Engineer: An arginine stands beside a hydrophobic patch on our target, a bacterial methyltransferase domain-containing protein, facing a 78-residue minibinder.

The target is: MPSNADITRQTYERAAAALLNQFDPRPAAGLTHHARLLYQYVGRPSIRCLVMGGTAAALLHELGEQGAYAVGMDFSRVALSHLRKEAPLAPLVCADMRHLPFTRSGFDAIFADALLGHIERREFDDTVRGLRDALRPGGVLGVRLKIGSGEGLETHKSGAGKVWRGYWQPSEFIERLYALDFDLRHEQDVLPGRQTFLILRREY

The starting binder is: MREKLKKVAEKYSGYTPEQVFQFLAYEAEDIMGQDGDKEEQFKAIIEVLEEVFKDNPEFQEYIKRLKKQGVKALWLVP

In silico complex, binder last:
Amino acid sequence: MPSNADITRQTYERAAAALLNQFDPRPAAGLTHHARLLYQYVGRPSIRCLVMGGTAAALLHELGEQGAYAVGMDFSRVALSHLRKEAPLAPLVCADMRHLPFTRSGFDAIFADALLGHIERREFDDTVRGLRDALRPGGVLGVRLKIGSGEGLETHKSGAGKVWRGYWQPSEFIERLYALDFDLRHEQDVLPGRQTFLILRREY
Amino acid sequence: MREKLKKVAEKYSGYTPEQVFQFLAYEAEDIMGQDGDKEEQFKAIIEVLEEVFKDNPEFQEYIKRLKKQGVKALWLVP
């Protein structure tokens, strides 16, 4: 029986063929803004950044323009082939965010674009601890978060299959990350009532 | 569906074209459900954007990009 993570990965692999036909890699205005905010909150002139998710090409480009060393990561090899085309010079890693293949404290910043909702609640704390451990103390996590409650399998918009999706009330998410040694640095509506963007700093 | 989408577009008309498109996509999915016809949703969204923002060059440029992508534009909404 495939896990919910396997179901999700397989769905995104099926959907990625259609996503590879995107014709314009230019960043949405929101992603450019979030990249600049993340860079500002790092507080260093030269940064190492992990960018997670298949829609990360624009962010990788923007961070590279800012002088950052930005690594792209996705658990789908098909999504990574798309990223390679859009960000040909960026280092790319195929990995599961639940089992990061990075040394401790190797990054100044991690960006997760609507991605943490794909983690089951029971696996959430361990996954976030992995992200925390990959950040240096004082490093920052940028998260675009879908607002809501509950979790379960949902039909992907492409019709390619099911994906596991969890929703968070922002206050609940922030309290949970506080318990994992993060502190909220920035909160901004992306789509009021639907999406928010958070910057959280690893405290210890 | 069209009338509800028009109200959403008007309510959020001060946002960027990308933001308005995402609001419409969420509303269309709320109305038709997860298994609703995505081509029908996309067509309704485009018609609403064209009607509400017919005199807005920034929106008109964005609509051209959406039309080139087709229904796949909905698959990219988080």
């Amino acid at each position: 029986m495939p896990s919910n993570a396997d179901i999700t990965r397989q769905t995104y692999e099926r959907a990625a063929a259609a996503l590879l036909n995107q014709f314009d890699p230019r960043p949405a205005a929101g992603l450019t803004h979030h990249a600049r905010l993340l860079y500002q909150y790092v507080g260093r002139p030269s940064i190492r950044c992990l960018v997670m998710g298949g829609t990360a090409a624009a962010l990788l480009h923007e961070l590279g323009e800012q002088g950052a060393y930005a690594v792209g990561m996705d658990f789908s090899r098909v999504a990574l082939s798309h990223l390679r085309k859009e960000a040909p010079l960026a280092p790319l890693v195929c990995a599961d965010m639940r089992h990061l293949p990075f040394t401790r404290s190797g990054f100044d910043a991690i960006f997760a674009d609507a991605l943490l909702g794909h983690i089951e609640r029971r696996e959430f704390d361990d996954t976030v601890r992995g992200l925390r451990d990959a950040l240096r103390p004082g490093g920052v996590l940028g998260v675009r978060l879908k607002i809501g409650s509950g979790e379960g399998l949902e039909t992907h918009k492409s019709g390619a299959g099911k994906v596991w999706r969890g929703y968070w009330q922002p206050s609940e998410f922030i309290e949970r990350l506080y318990a994992l040694d993060f502190d909220l640095r920035h909160e901004q509506d992306v789509l009021p009532g639907r999406q928010t963007f958070l910057i959280l700093r690893r405290e210890y | 569906m069209r009338e509800k989408l028009k109200k959403v577009a008007e309510k959020y008309s001060g946002y960027t074209p990308e933001q308005v498109f995402q609001f419409l996509a969420y509303e269309a999915e709320d109305i038709m459900g997860q298994d609703g016809d995505k081509e029908e949703q996309f067509k309704a969204i485009i018609e609403v954007l064209e009607e509400v923002f017919k005199d807005n060059p920034e929106f008109q440029e964005y609509i051209k990009r959406l039309k080139k992508q087709g229904v796949k534009a909905l698959w990219l909404v988080p």

How do they meet?

Analyst: That arginine, target R194, forms salt bridges with E27 and D30 on the binder's second helix. Binder Q19, Q22, F23 and Y26, on the same helix, gather around target L191. Every structure here is computed, and each verdict on binding is a prediction from the modelled interface, not a measurement.

Engineer: The start is our working design. What does a step with the binder changes F23D, K72F and P78E do?

Analyst: It comes out behind in the prediction. Position 23 trades contact with target L191 and P192 for a salt bridge to R194. Binder F72 meets target L19 and Q22, and the backbone of E78 gains a hydrogen bond to target Q195 while binder Q22 loses its own. Uncovering the hydrophobic patch may outweigh the gains, though the changes aren't separated.

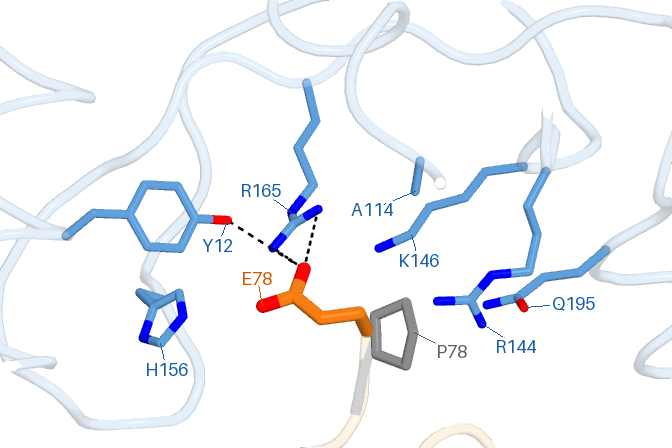
P78E near target R144, K146 and Q195, with the old side chain gray, the new one orange and target residues blue. Each close-up shows one of several predicted models, with close polar atoms joined by dashes; the description keeps to bonds found in a majority of the models.

Engineer: What about Q34S, in the loop after helix 2?

Analyst: Predicted affinity holds about level. Serine keeps the contact with target E154 and the hydrogen bond to the T155 backbone, and also nestles against T155. Binder D35 gains a salt bridge to target K162, but these additions bring no clear benefit, so the change isn't kept.

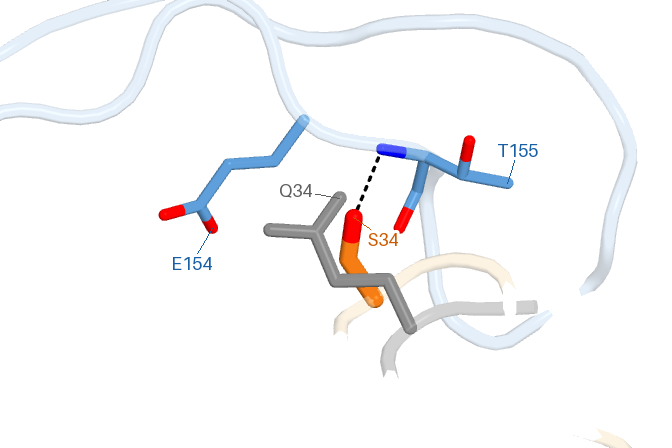
Q34S beside target E154 and T155.

Engineer: And Q19I, Q69Y and L76A together?

Analyst: Predicted affinity falls sharply, and the binder can't be placed reliably. Previously Q19 hydrogen-bonded to the backbone of target V190, Q69 lay against target F23, and L76 grazed target L19. Isoleucine's side chain can't make that hydrogen bond, which is one possible cause.

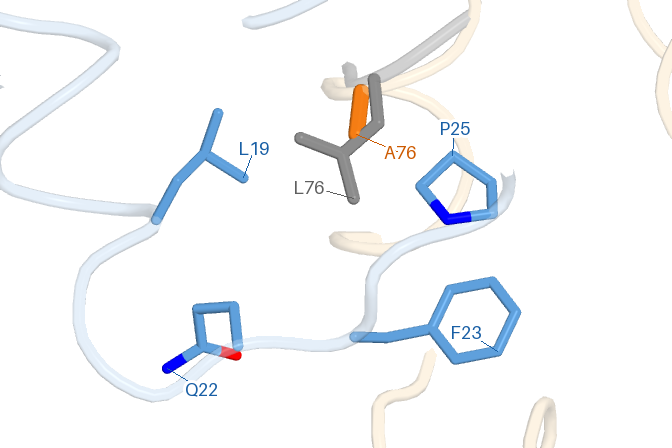
L76A with target L19, Q22, F23 and P25.

Engineer: How does E29Q fare on helix 2?

Analyst: It comes out behind in the prediction. The glutamate's salt bridge with target K157 dwindles to a glancing touch, and binder Q22 loses its hydrogen bond to target Q195. Glutamine is nearly the same size, so the charge is probably what matters.

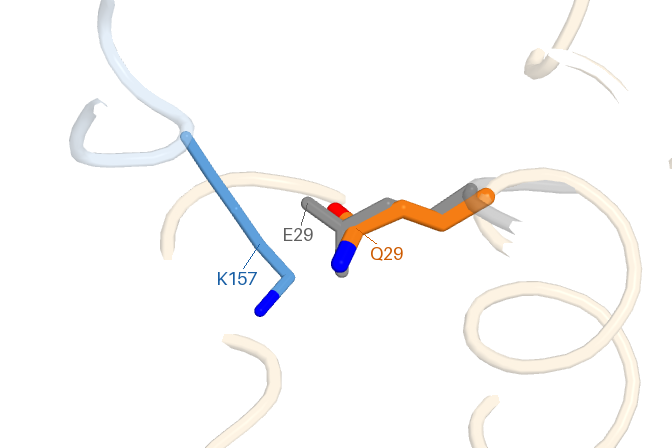
E29Q beside target K157.

Engineer: What happens with Q19M alone?

Analyst: Predicted affinity falls a long way, with no dependable placement for the binder. Methionine could in principle cover target L191 as glutamine does, but it lacks the amide that bonds to the V190 backbone. That directional bond plausibly helps locate the helix.

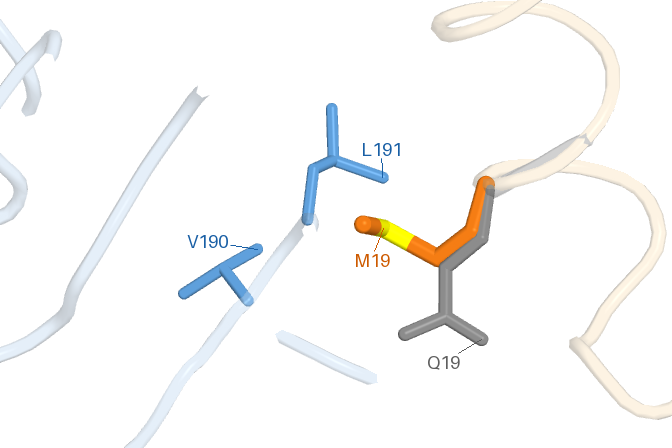
Q19M laid onto the earlier design's pose, by target V190 and L191.

Engineer: Suppose the step is Y15E, D35E and K68Q.

Analyst: That lands far behind in the prediction. In the working design, Y15 rests on target P192, D35 hydrogen-bonds to target T155, and K68 brushes target F23. The variant's position is too uncertain to read new contacts. A charge may suit proline's ring poorly, but the blame can't be assigned.

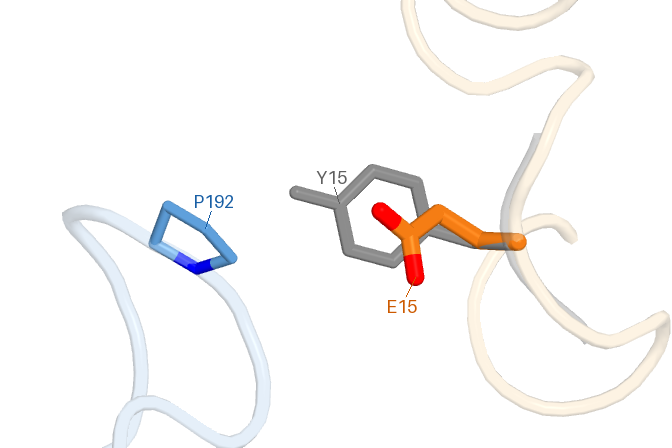
Y15E laid onto the earlier design's pose, by target P192.

Engineer: What do F23L, Q34S and Q69M give?

Analyst: Predicted affinity rises, and this becomes the working design. Leucine still covers target L191 and P192, and binder Y12 now reaches P192 too. S34 repeats its earlier contacts, again with the bridge from binder D35 to target K162. Position 69 lets go of target F23, and binder Q22 loses its bond to target Q195. Since Q34S alone is neutral, the gain probably involves the other changes or the combination.

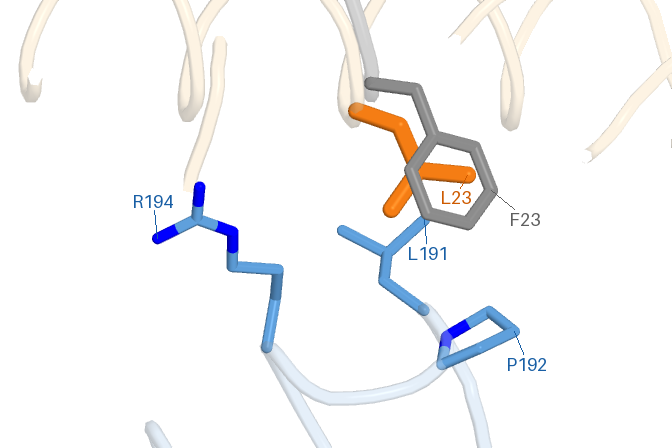
F23L among target L191, P192 and R194.

Engineer: Near the binder's C-terminus, what about K72Y, L76A and V77P?

Analyst: They come out ahead in the prediction and are carried forward. On helix 5, lysine's hydrogen bond to target Q22 gives way to a tyrosine lying against target A18 and Q22. Positions 76 and 77 release target P25 and K157, respectively. Binder R65 gains a salt bridge to target D24 and leans on target R26 despite their like charges. The broad ring or the new bridge could contribute, but no change is isolated.

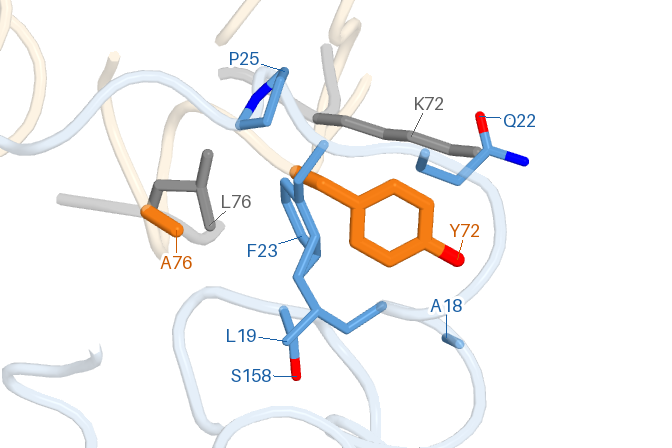
K72Y and L76A near target A18, L19, Q22 and P25.

Engineer: Then Y12W, Y72K and A73E?

Analyst: Predicted affinity falls steeply, and no trustworthy arrangement emerges. The step replaces the tyrosines that meet target P192 and target A18 and Q22, and adds a charge at position 73, which had no lasting contact. Without new contacts to compare, the cause stays open.

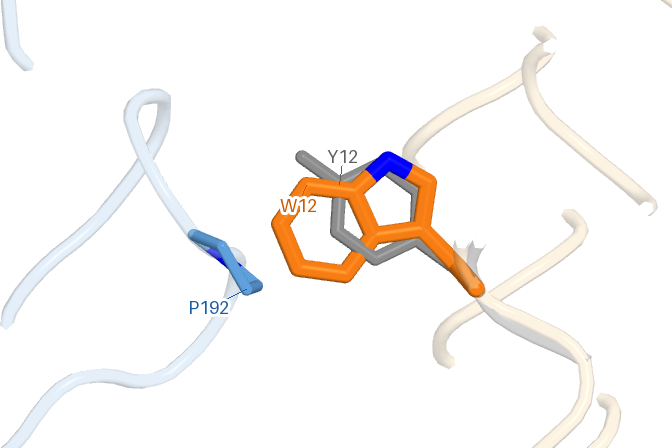
Y12W laid onto the earlier design's pose, by target P192.

Engineer: How does Y15Q do by itself?

Analyst: The prediction puts it behind. The loop tyrosine sits against target P192, whereas glutamine here finds no stable partner. Aromatic rings stack well on proline, and losing that contact is the likely cost.

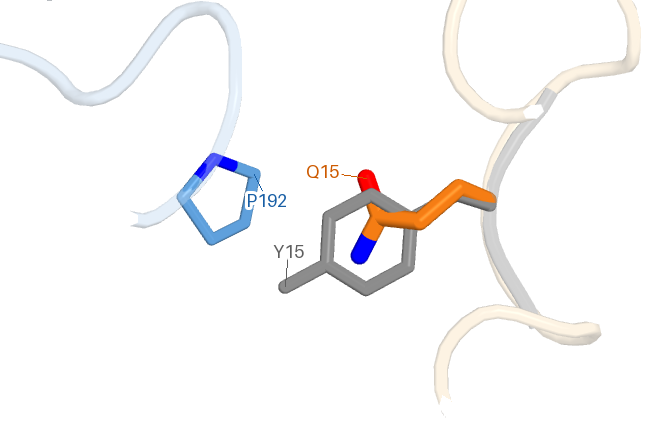
Y15Q near target P192.

Engineer: What follows from Y26D, S34H and R65W?

Analyst: A large fall in predicted affinity. Position 26 keeps touching target R194 and gains a bridge to K157, but leaves L191. H34 loses the bond to the target T155 backbone, and binder D35 loses target K162. W65 lies against target P25 and R26 without the bridge to D24. Any of these losses might matter.

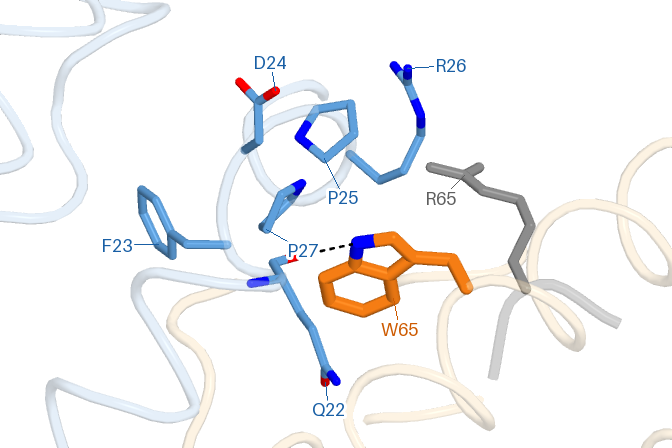
R65W near target D24, P25 and R26.

Engineer: And V71K, on helix 5?

Analyst: The prediction is essentially unchanged, so valine stays. Neither side chain holds on to the target. Binder R65 loses target D24 and R26, and binder Y72 loses target A18, which suggests those contacts aren't decisive.

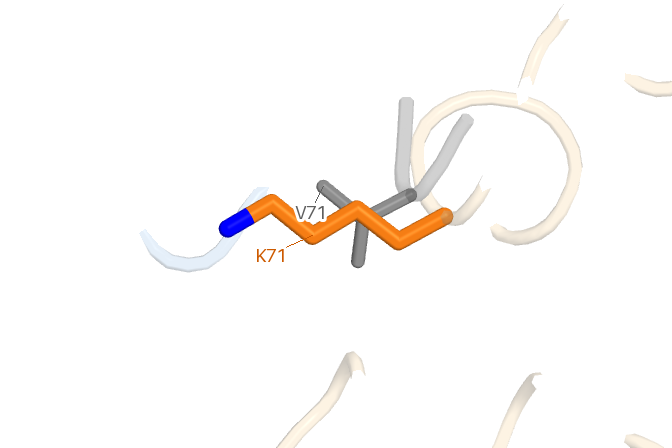
V71K, with no target residue close enough to be drawn.

Engineer: Back on helix 2, what does L23V do?

Analyst: It comes out far behind in the prediction. Valine still touches target L191 but no longer P192, and binder Y12 loses P192 as well. It is probably too short to span the patch as leucine and phenylalanine do, and its branching near the backbone also suits a helix less well.

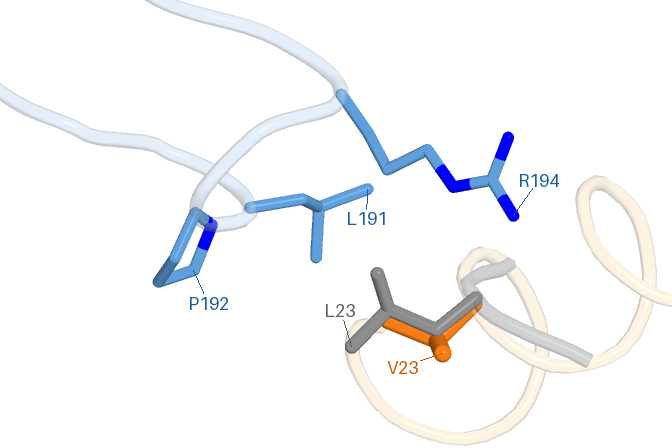
L23V among target L191, P192 and R194.

Engineer: How about D30L, K38H and R65D?

Analyst: Predicted affinity falls heavily. L30 only skims target R194, where aspartate made a salt bridge, and D65 loses target D24 and R26. H38 stays against target K157 and adds a hydrogen bond to its backbone. Elsewhere, binder Y26 and L74 gain contacts while Y72 loses target A18. Since the R65 contacts vanish harmlessly with V71K, I suspect D30L, though an acid near target D24 could also hurt.

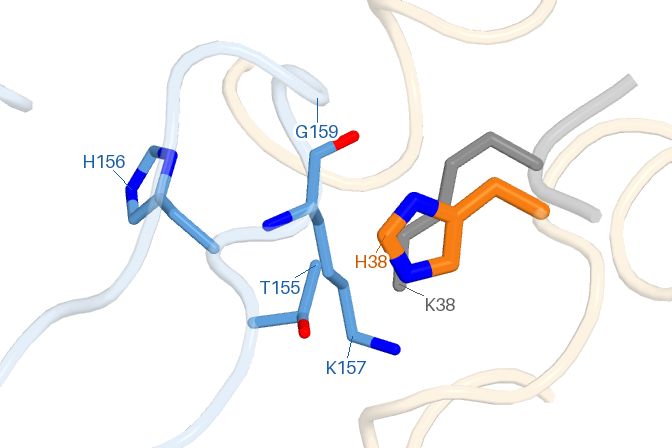
K38H near target T155, H156 and K157.

Engineer: What about Q22H in the binder?

Analyst: It comes out ahead in the prediction and joins the working design. Histidine rests on target L191, as glutamine did. The differences appear near the tail: binder P77 meets target T55, and P78 touches target V190 and hydrogen-bonds through its backbone to target R144, while binder W75 leaves target K157. The ring may help indirectly by seating the tail.

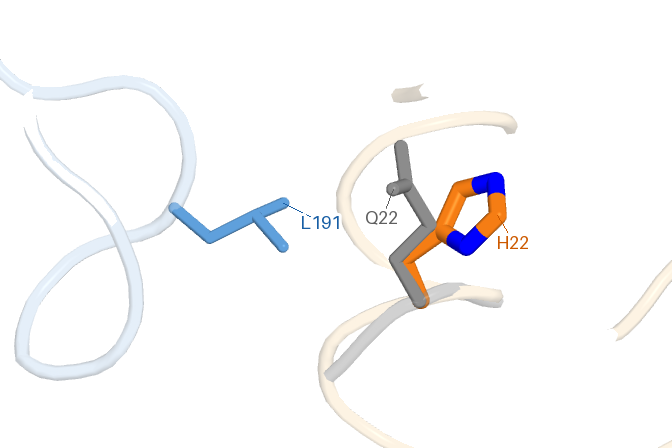
Q22H beside target L191.

Engineer: What comes of G14D, Y15Q and V71K?

Analyst: Predicted affinity stays about the same, and none is kept. Positions 14 and 71 remain off the target. This time Q15 maintains contact with target P192, which may be why the earlier penalty doesn't recur.

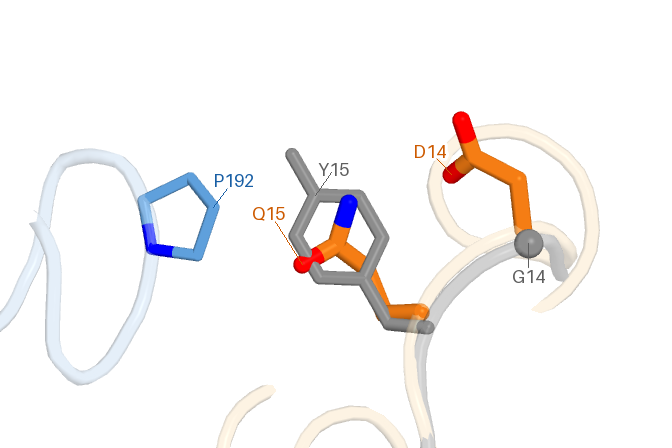
Y15Q and G14D near target P192.

Engineer: And Y12G, Y26D and Y72V?

Analyst: That step ends up far behind in the prediction. Glycine gives up target P192, D26 again exchanges target L191 for a bridge to K157, and position 72 shifts from target A18 to L19. Both steps containing Y26D fare badly, hinting that the bridge can't replace the ring, though neither tests it alone.

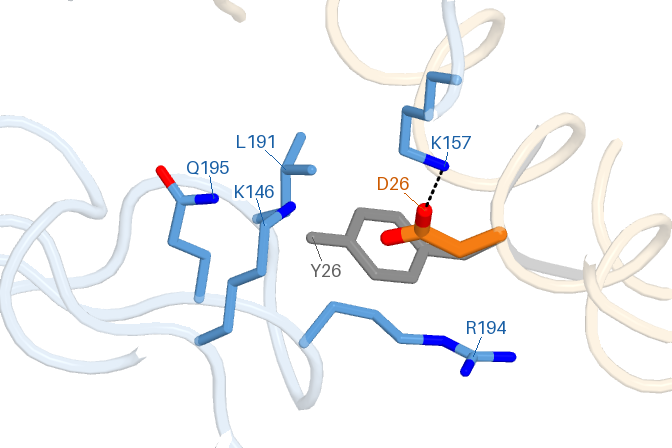
Y26D among target K146, K157, L191 and R194.

Engineer: What about Y15Q, K43E and V71K?

Analyst: It draws level in the prediction, so the working design stands. Q15 again touches target P192, and positions 43 and 71 have no persistent contact before or after. Binder L23 additionally reaches target R194, without evident benefit.

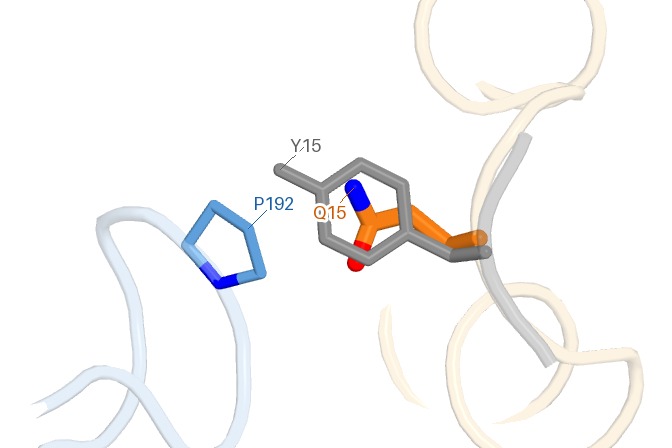
Y15Q beside target P192.

Engineer: Which design is best overall?

Analyst: The one carrying Q22H, F23L, Q34S, Q69M, K72Y, L76A and V77P. It comes out far ahead of the start in the prediction, with a confidently modelled interface.

Its sequence is: MREKLKKVAEKYSGYTPEQVFHLLAYEAEDIMGSDGDKEEQFKAIIEVLEEVFKDNPEFQEYIKRLKKMGVYALWAPP

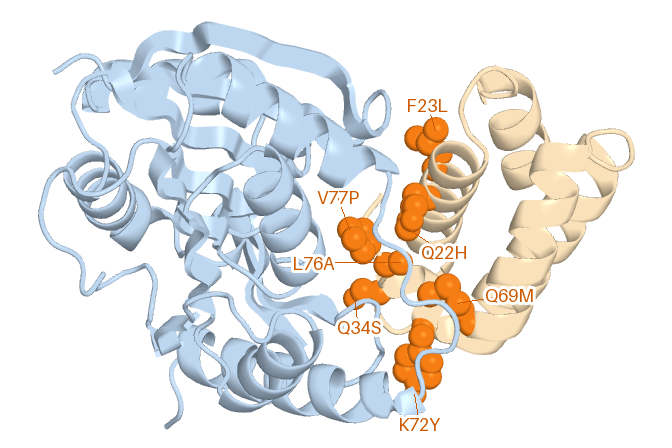
The whole final complex, with the target pale blue, the binder pale orange and side chains that differ from the start as orange spheres.

Engineer: So what does this target want from a binder?

Analyst: The predictions favor covering target L191 and P192 with helix 2 and its neighbors. On the binder, that means leucine's reach at 23, rings at 22 and 26, and a glutamine at 19 to bond with the target V190 backbone. Binder Y12 and Y15 complete the cover, though glutamine appears tolerable at 15 when it keeps the contact.

Around that patch, they favor acids facing the target's positive charges: binder E27 and D30 for R194, E29 for K157, and D35 for K162, with E29 the only one tested alone. Farther out, binder Y72, W75 and the terminal prolines add ring contacts whose separate worth is unknown.

They argue against replacing Q19 with a hydrophobic residue, shortening L23 or neutralizing E29. Less certainly, they also warn against trading hydrophobic contact at 23 or 26 for a new salt bridge.